Swapping residues in an antibody against high-potential iron-sulfur protein

The target is high-potential iron-sulfur protein from Betaproteobacteria.

Target sequence: MTSRREFIQIVPLAGAALFTGRSAMAAPVDEKDPQAVALGYVADAAKADKAKYKQFVAGSHCGNCALFQGKPTDATGNCPLFAGKQVNNKGWCSAWAKKA

Starting antibody Fv, with each chain numbered sequentially: VH: QVQLVQSGAEVKKPGASVKVSCKASGYTFTDFAISWVRQAPGQGIEWMGWIDPGNGDTNYAQKVQGRVTMTTDRSTSTAYMDLRSLRSDDTAVYYCARSILFHLLGLLIVSGFHVWGQGTTVTVSS VL: DVVMTQSPLSLPVTLGQPASISCRSSQSIDDLFAAVSLNWFQQRPGQSPRRLIYKASPDNSGVPDRFSGSGSGTDFTLKISRVEAEDVGFYYCMQSLESPPTFGGGTKVEIK

Predicted structure:
Amino acid sequence: MTSRREFIQIVPLAGAALFTGRSAMAAPVDEKDPQAVALGYVADAAKADKAKYKQFVAGSHCGNCALFQGKPTDATGNCPLFAGKQVNNKGWCSAWAKKA
Amino acid sequence: QVQLVQSGAEVKKPGASVKVSCKASGYTFTDFAISWVRQAPGQGIEWMGWIDPGNGDTNYAQKVQGRVTMTTDRSTSTAYMDLRSLRSDDTAVYYCARSILFHLLGLLIVSGFHVWGQGTTVTVSS
Amino acid sequence: DVVMTQSPLSLPVTLGQPASISCRSSQSIDDLFAAVSLNWFQQRPGQSPRRLIYKASPDNSGVPDRFSGSGSGTDFTLKISRVEAEDVGFYYCMQSLESPPTFGGGTKVEIK
């Protein structure tokens, strides 16, 4: 068993490649990441480039996207297009799909 | 809960038609596509096509193109798969499954398949 | 059409031991697309297929944490770290990146 001092000294870093299954240890998606740029990801759907992405649907955001793997009320959640990172509930990307 | 409930088993003769229903509940019917697949006895799974109840668009597997029509009735939240000119090799369990259609870098991706109907056995024999 | 080739076709396993199922696609699948377009399904005897969620959270949304999927390019693997009796059945991979979606031929998992 790891000592308390070792556990305390090993503070989980946002963005680390550790896979623990705990969402609190996953880094948020950076809008400047190449994958985020490719999909037009923004952390706030109000900032979506609607001129470039004419498919934008009013009211759409990650929290109501069919790919969002969190509860609708979670502030962040996993998305398979951004494996290992968390998308913002209020965010948006060009791959948005309706969720019931 | 999200649920897909299919119509009962069918026994048909070669040359006849069959229409299988798939009633959806627990979600907004027009928000998701419905895919149809089939599984012949002792065999793998073959995709037949999808329908988007939001706009009526369909896409059919080439193998059944010309013999299949997929439709929906929004008022009953029900999808239908009509397969005509039946042959003995159409004997299979037919499934509907809820699908997600979205664009990723210009490609239309068919995904989802989280919820499946219970299956409908169609037997085609003389 | 993209051909999905599974191996083995039959996989006898011992309870509590690991199991591994391979799936190979005839075309490369870019890692960006794999998580949404390369999928695994379990079909227990007499039941409809059910999707096994690749990289599902260990907080119990989806499959048990003993299931994992991995791979890139043309080679994909489903692993069961400790086989349980309820894992008996058929397993299928499927690609849906290229139309039409295509399934592997299936792998029968059975207890020795």

All structures and binding effects here are predicted by computer, and none has been measured in a lab.

Q: What does heavy F102I do in CDR-H3?

A: It is predicted to boost binding, and becomes the baseline. Heavy Phe102 rests against the target's Leu67, Ala95 and Ala97, whereas isoleucine only grazes the alanines. Lighter contact is no obvious advantage, though the smaller, still hydrophobic side chain may let this version of the loop settle differently.

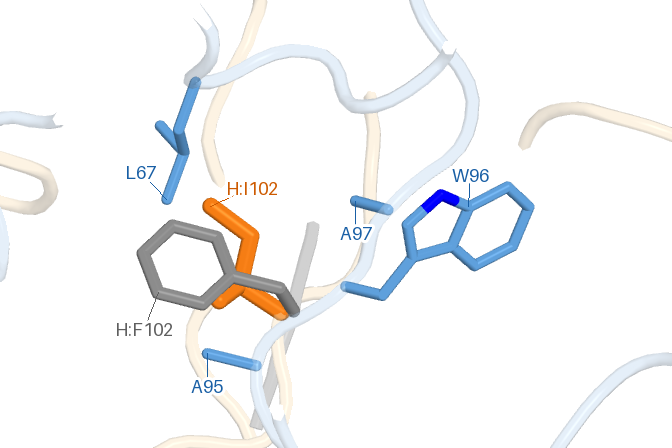
Heavy F102I beside target Leu67, Ala95, Trp96 and Ala97, with the old side chain gray, the new one orange and target residues blue. Here and below, any dashes link polar atoms that lie close in one sampled model; the discussion ignores those that don't recur across predictions.

Q: How does heavy G112Q, further along CDR-H3, fare?

A: It scores far above the baseline and is carried forward. Glycine has no lasting contact, while glutamine brushes target Ala66 and Leu67. That seems little for so large a gain, so replacing a flexible glycine may also help shape the loop.

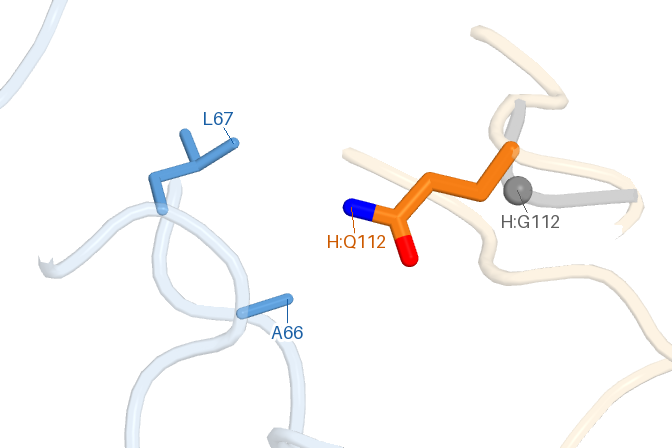
Heavy G112Q with target Ala66 and Leu67.

Q: What about heavy D31Y in CDR-H1?

A: Predicted affinity decreases sharply, so heavy Asp31 stays. The aspartate forms a salt bridge with target Lys98. Tyrosine still lies against that lysine but cannot pair with its charge, and heavy Phe32 loses its hold on it too. These losses probably outweigh new hydrophobic contacts with target Leu67 and Leu81.

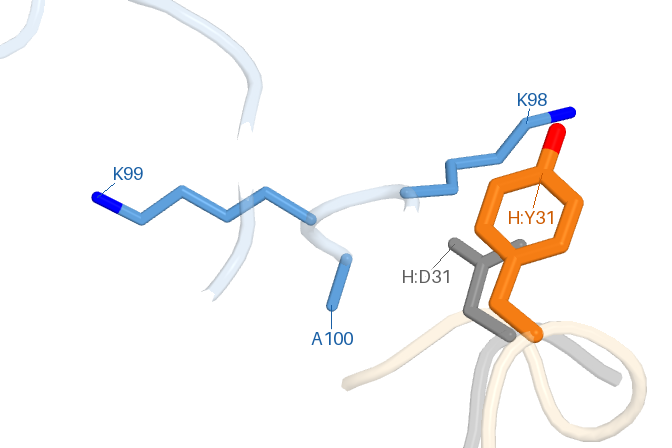
Heavy D31Y near target Lys98, Lys99 and Ala100, with the old binder laid onto the new pose.

Q: What happens when heavy A33P in CDR-H1 joins heavy L107R in CDR-H3?

A: The pair is favored by the calculation, and both swaps enter the baseline. Neither position holds a steady target contact before or after, and heavy Ile102 eases away from target Ala95. The contacts do not explain the gain, and neither swap can be credited alone.

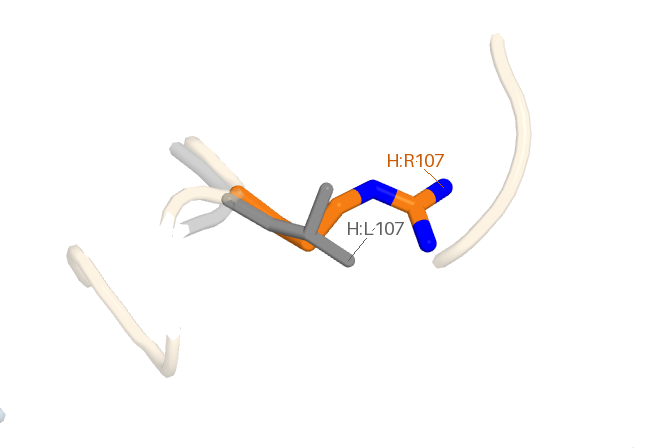
Heavy L107R, with no target residue close enough to draw.

Q: How does heavy L108P in CDR-H3 compare?

A: It is inferior by the score and is dropped. Neither side chain engages the target, but the antibody shifts. Heavy Ile100 and Ile102 gain contacts, while heavy Leu105, light Leu32 and light Ala35 let go of target Leu39, Leu81 and Pro80, respectively. Proline's restricted backbone may reshape the loop at the expense of that hydrophobic patch.

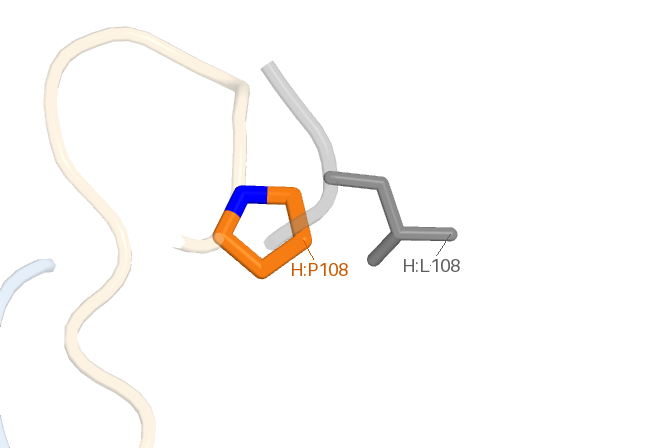
Heavy L108P, with no target residue in drawing range.

Q: What if heavy I102F and heavy V110H are made together in CDR-H3?

A: The pair scores far below the baseline, and neither is kept. The restored phenylalanine presses more fully against target Leu67, Ala95 and Ala97, while heavy position 110 has no steady contact either way. Light Val36 gains target Pro80 and Leu81, and light Gly69 forms a backbone hydrogen bond with target Leu18. These added contacts leave the drop unexplained.

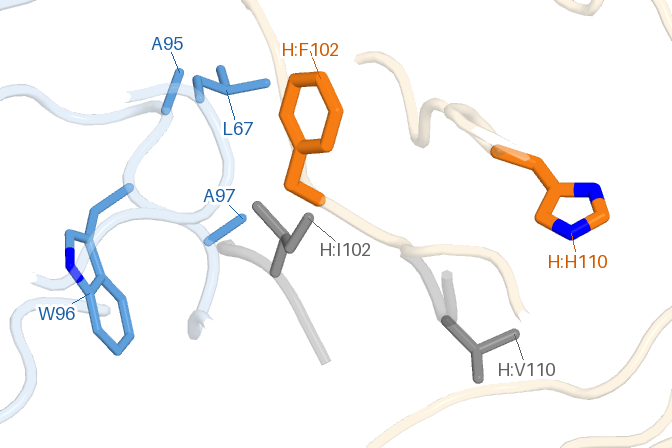
Heavy I102F and V110H with target Leu67, Ala95, Trp96 and Ala97.

Q: What comes of heavy F29L in CDR-H1?

A: Predicted affinity is about the same, and the baseline stands. Neither residue has a lasting target contact, and leucine may preserve enough hydrophobic bulk to support the loop.

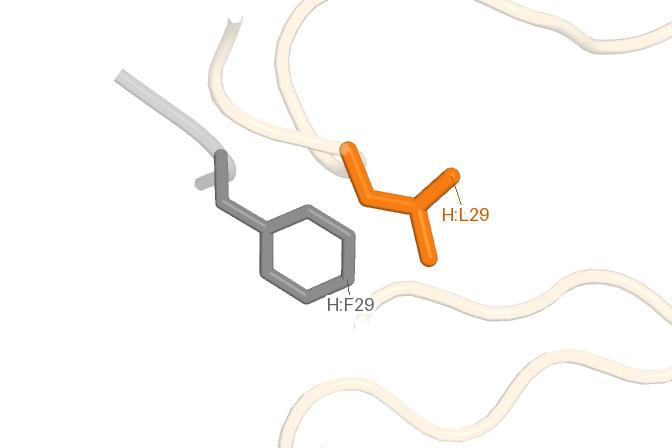
Heavy F29L, with no target residue near enough to show.

Q: And light L38F, in CDR-L1?

A: It scores about level with the baseline and is not adopted. The pose shifts, but the aromatic ring, like the leucine, finds no steady partner on the target.

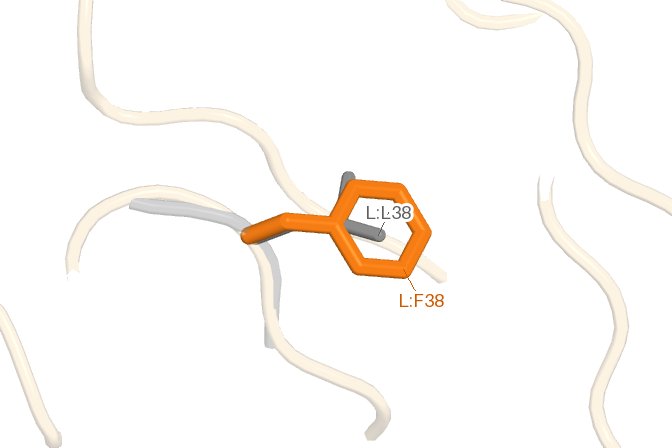
Light L38F, with the old binder laid onto the new pose and no target residue in range.

Q: What does heavy H114K do in CDR-H3?

A: The calculation has no clear preference, so histidine stays. Heavy His114 sits against target Ala100 and lysine gives that up, while light Pro58 picks up target Gln69. The lost contact may be minor, or the new one may offset it.

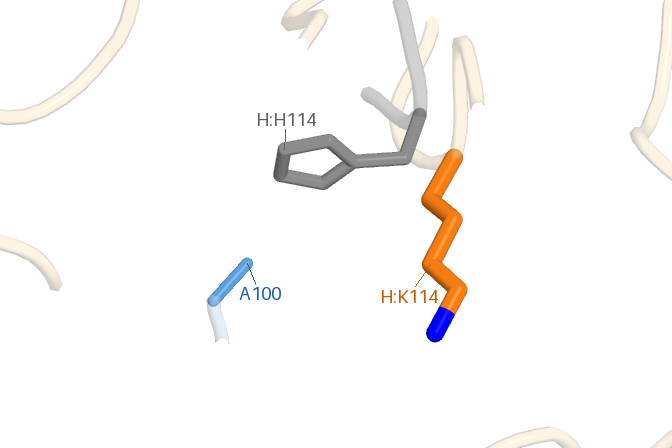
Heavy H114K with target Ala100.

Q: How does heavy I102F fare alongside light L38F?

A: Predicted binding is essentially unchanged, as is the baseline. Heavy Phe102 lies against target Ala66, Leu67 and Ala97, replacing isoleucine's faint contacts, and light Phe38 remains unengaged. Phenylalanine thus seems tolerable in this background. That casts suspicion on heavy V110H in the earlier pair, although that swap is not tested alone.

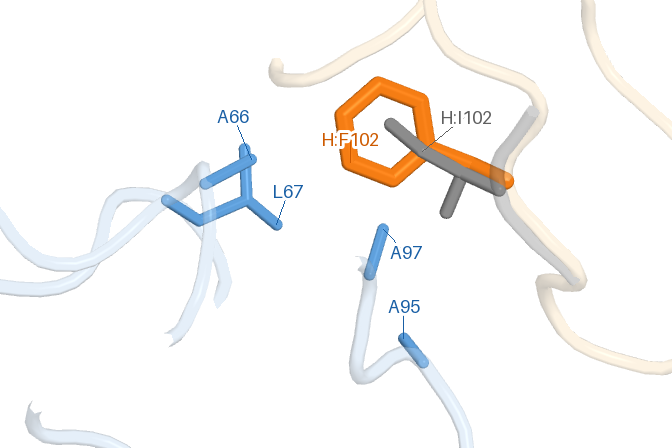
Heavy I102F with target Ala66, Leu67, Ala95 and Ala97.

Q: What about heavy H114A in CDR-H3?

A: It roughly ties with the baseline and is set aside. Alanine also loses the histidine's contact with target Ala100. Since both a long, charged replacement and a tiny one are tolerated, that contact probably contributes little.

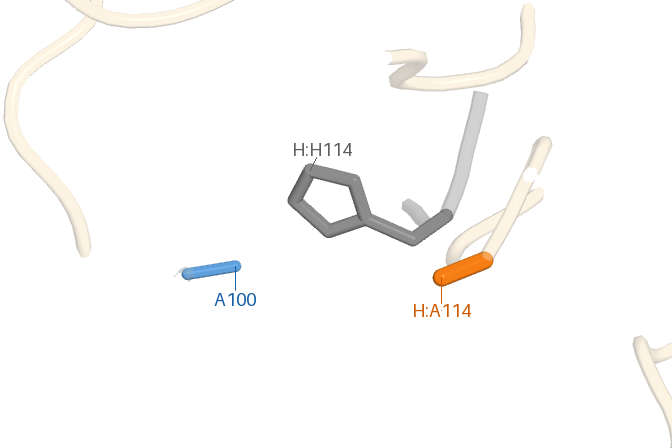
Heavy H114A with target Ala100.

Q: What is the effect of light S57E in CDR-L2?

A: Predicted affinity hardly moves, and serine stays. Neither residue makes a steady target contact, so the added negative charge appears to go unused. Heavy Ile102 settles against target Ala95 without evident benefit.

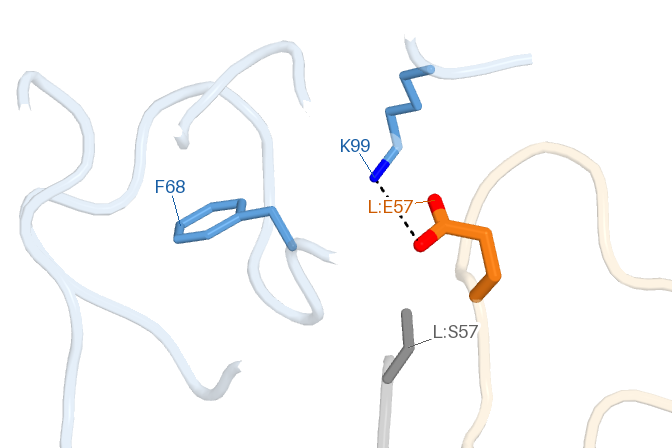
Light S57E near target Phe68 and Lys99, with the old binder laid onto the new pose.

Q: What if heavy L104F in CDR-H3 is combined with light A35L in CDR-L1?

A: The combination is predicted to diminish binding and is discarded. Heavy Phe104 keeps the leucine's contact with target Leu81 and adds Leu39. Light Leu35 keeps the alanine's contact with target Pro80 and reaches Arg5 and Phe7. More contacts appear along CDR-H3 as well. The extra bulk may push the antibody into a less suitable pose, but the two effects cannot be separated.

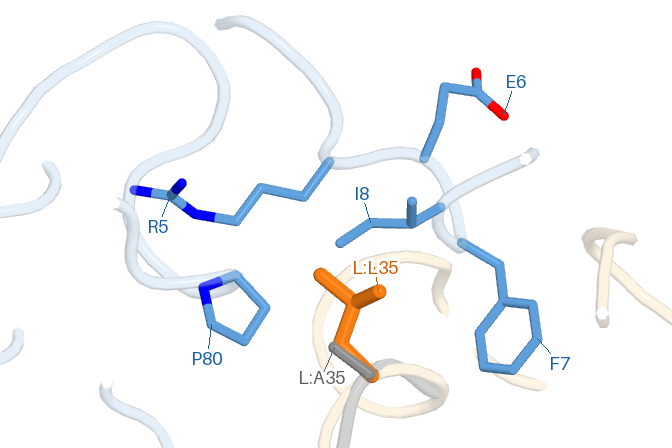
Light A35L near target Arg5, Phe7 and Pro80, with the old binder laid onto the new pose.

Q: How does light L32I in CDR-L1 compare?

A: It is neither clearly superior nor inferior by the score, so leucine remains. The side chain trades target Leu81 for Gln35, which lies in a helix. The two isomers have similar size and hydrophobicity, which may be why either serves.

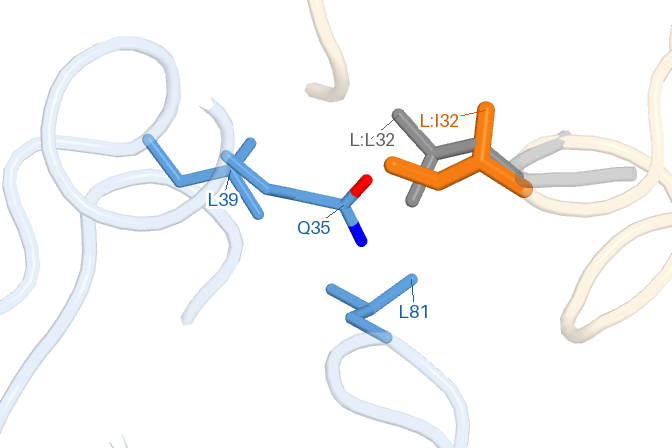
Light L32I with target Gln35, Leu39 and Leu81.

Q: What happens with light P58R in CDR-L2?

A: Predicted binding holds about steady, and the swap is not kept. Proline has no lasting contact in the baseline, while arginine reaches target Lys71. Both side chains in the new contact are positive, which may cancel any benefit.

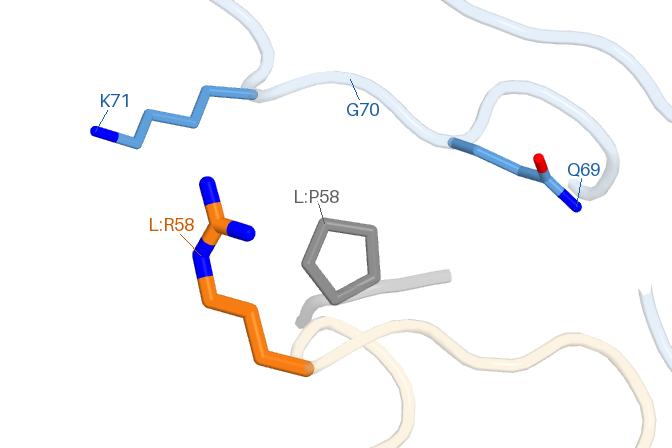
Light P58R with target Gln69, Gly70 and Lys71.

Q: What do heavy F32D in CDR-H1 and heavy L105F in CDR-H3 do together?

A: They are strongly disfavored by the calculation, and the baseline stands. Heavy Phe32 spans target Lys98, Lys99 and Ala100, whereas aspartate only skims Lys98 despite its complementary charge. Heavy position 105 contacts target Ala38 and Leu39 with either residue. Losing the ring at heavy position 32 is the more visible explanation, though the trial does not isolate it.

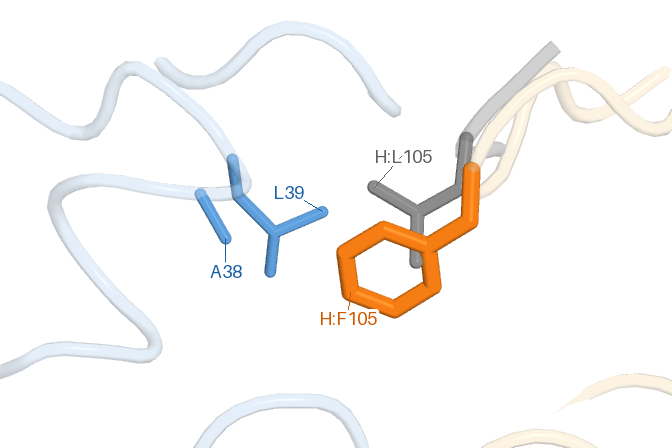
Heavy L105F with target Ala38 and Leu39.

Q: How does heavy I102P in CDR-H3 fare?

A: It scores far below the baseline, so isoleucine stays. Heavy Ile102 lightly touches target Leu67, Ala95 and Ala97, but the proline variant cannot be placed reliably on the target. Proline restricts the backbone and lacks an amide hydrogen, so it may disrupt the loop's shape.

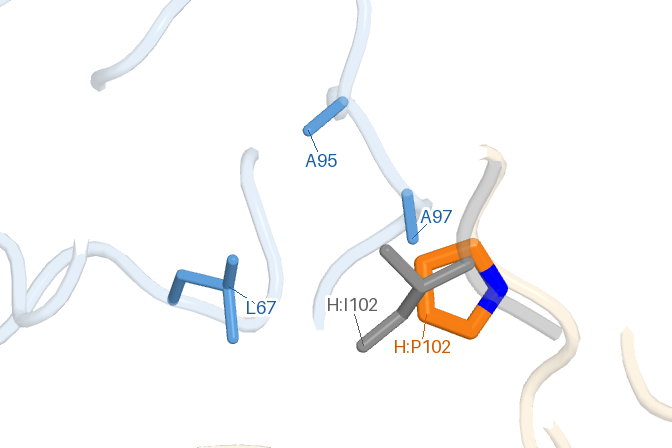
Heavy I102P near target Leu67, Ala95 and Ala97, with the variant laid onto the earlier design's pose.

Q: What comes of heavy F32Y in CDR-H1 with heavy I102V in CDR-H3?

A: Predicted affinity decreases, and neither swap is kept. Tyrosine retains the ring's contacts with target Lys98 and Ala100 and hydrogen bonds to the backbone of Lys99 and Ala100. Valine sits against target Ala95 but loses isoleucine's light touch on Leu67 and Ala97. Either swap could be responsible, and the new hydrogen bonds do not rescue the pair.

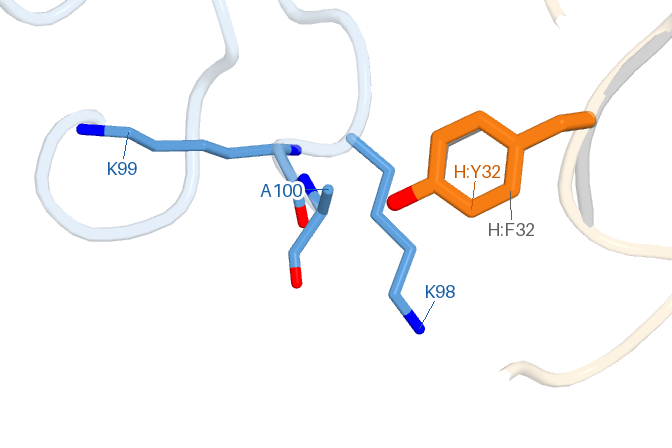
Heavy F32Y near target Lys98, Lys99 and Ala100, with the old binder laid onto the new pose.

The best design overall carries heavy A33P, F102I, L107R and G112Q. It scores far above the start, and its interface is predicted with confidence.

Final sequence: VH: QVQLVQSGAEVKKPGASVKVSCKASGYTFTDFPISWVRQAPGQGIEWMGWIDPGNGDTNYAQKVQGRVTMTTDRSTSTAYMDLRSLRSDDTAVYYCARSILIHLLGRLIVSQFHVWGQGTTVTVSS VL: DVVMTQSPLSLPVTLGQPASISCRSSQSIDDLFAAVSLNWFQQRPGQSPRRLIYKASPDNSGVPDRFSGSGSGTDFTLKISRVEAEDVGFYYCMQSLESPPTFGGGTKVEIK

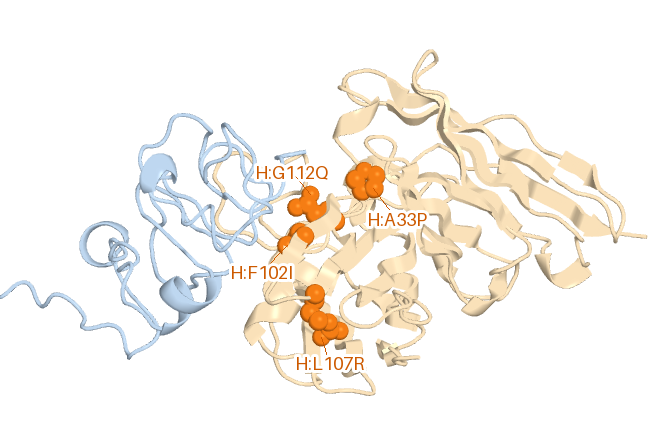
The final complex, with the target pale blue, the binder pale orange and side chains that differ from the start as orange spheres.

The predictions favor a binder that holds two parts of this target. At the target's Lys98 to Ala100 tail, they favor an acidic heavy Asp31 for the salt bridge and an aromatic heavy Phe32 beside it. Heavy Arg98 and His114 also meet target Ala100, though the histidine appears dispensable. On the target's hydrophobic surface, the favored design uses modest aliphatic side chains: heavy Leu105 on Ala38 and Leu39, heavy Leu104 and light Leu32 on Leu81, light Ala35 on Pro80, and light Val36 on Leu67.

The computed gains come from residues that touch the target lightly, if at all: heavy Gln112, the heavy Pro33 and Arg107 pair, and heavy Ile102, whose edge over phenylalanine seems to depend on the background. The predictions argue against giving up the salt bridge or placing proline at heavy positions 102 and 108. Less certainly, because the swaps come in pairs, they disfavor replacing heavy Phe32, putting histidine at heavy position 110, and enlarging heavy Leu104 and light Ala35 together. Against this target, added contact alone is a poor guide to predicted affinity.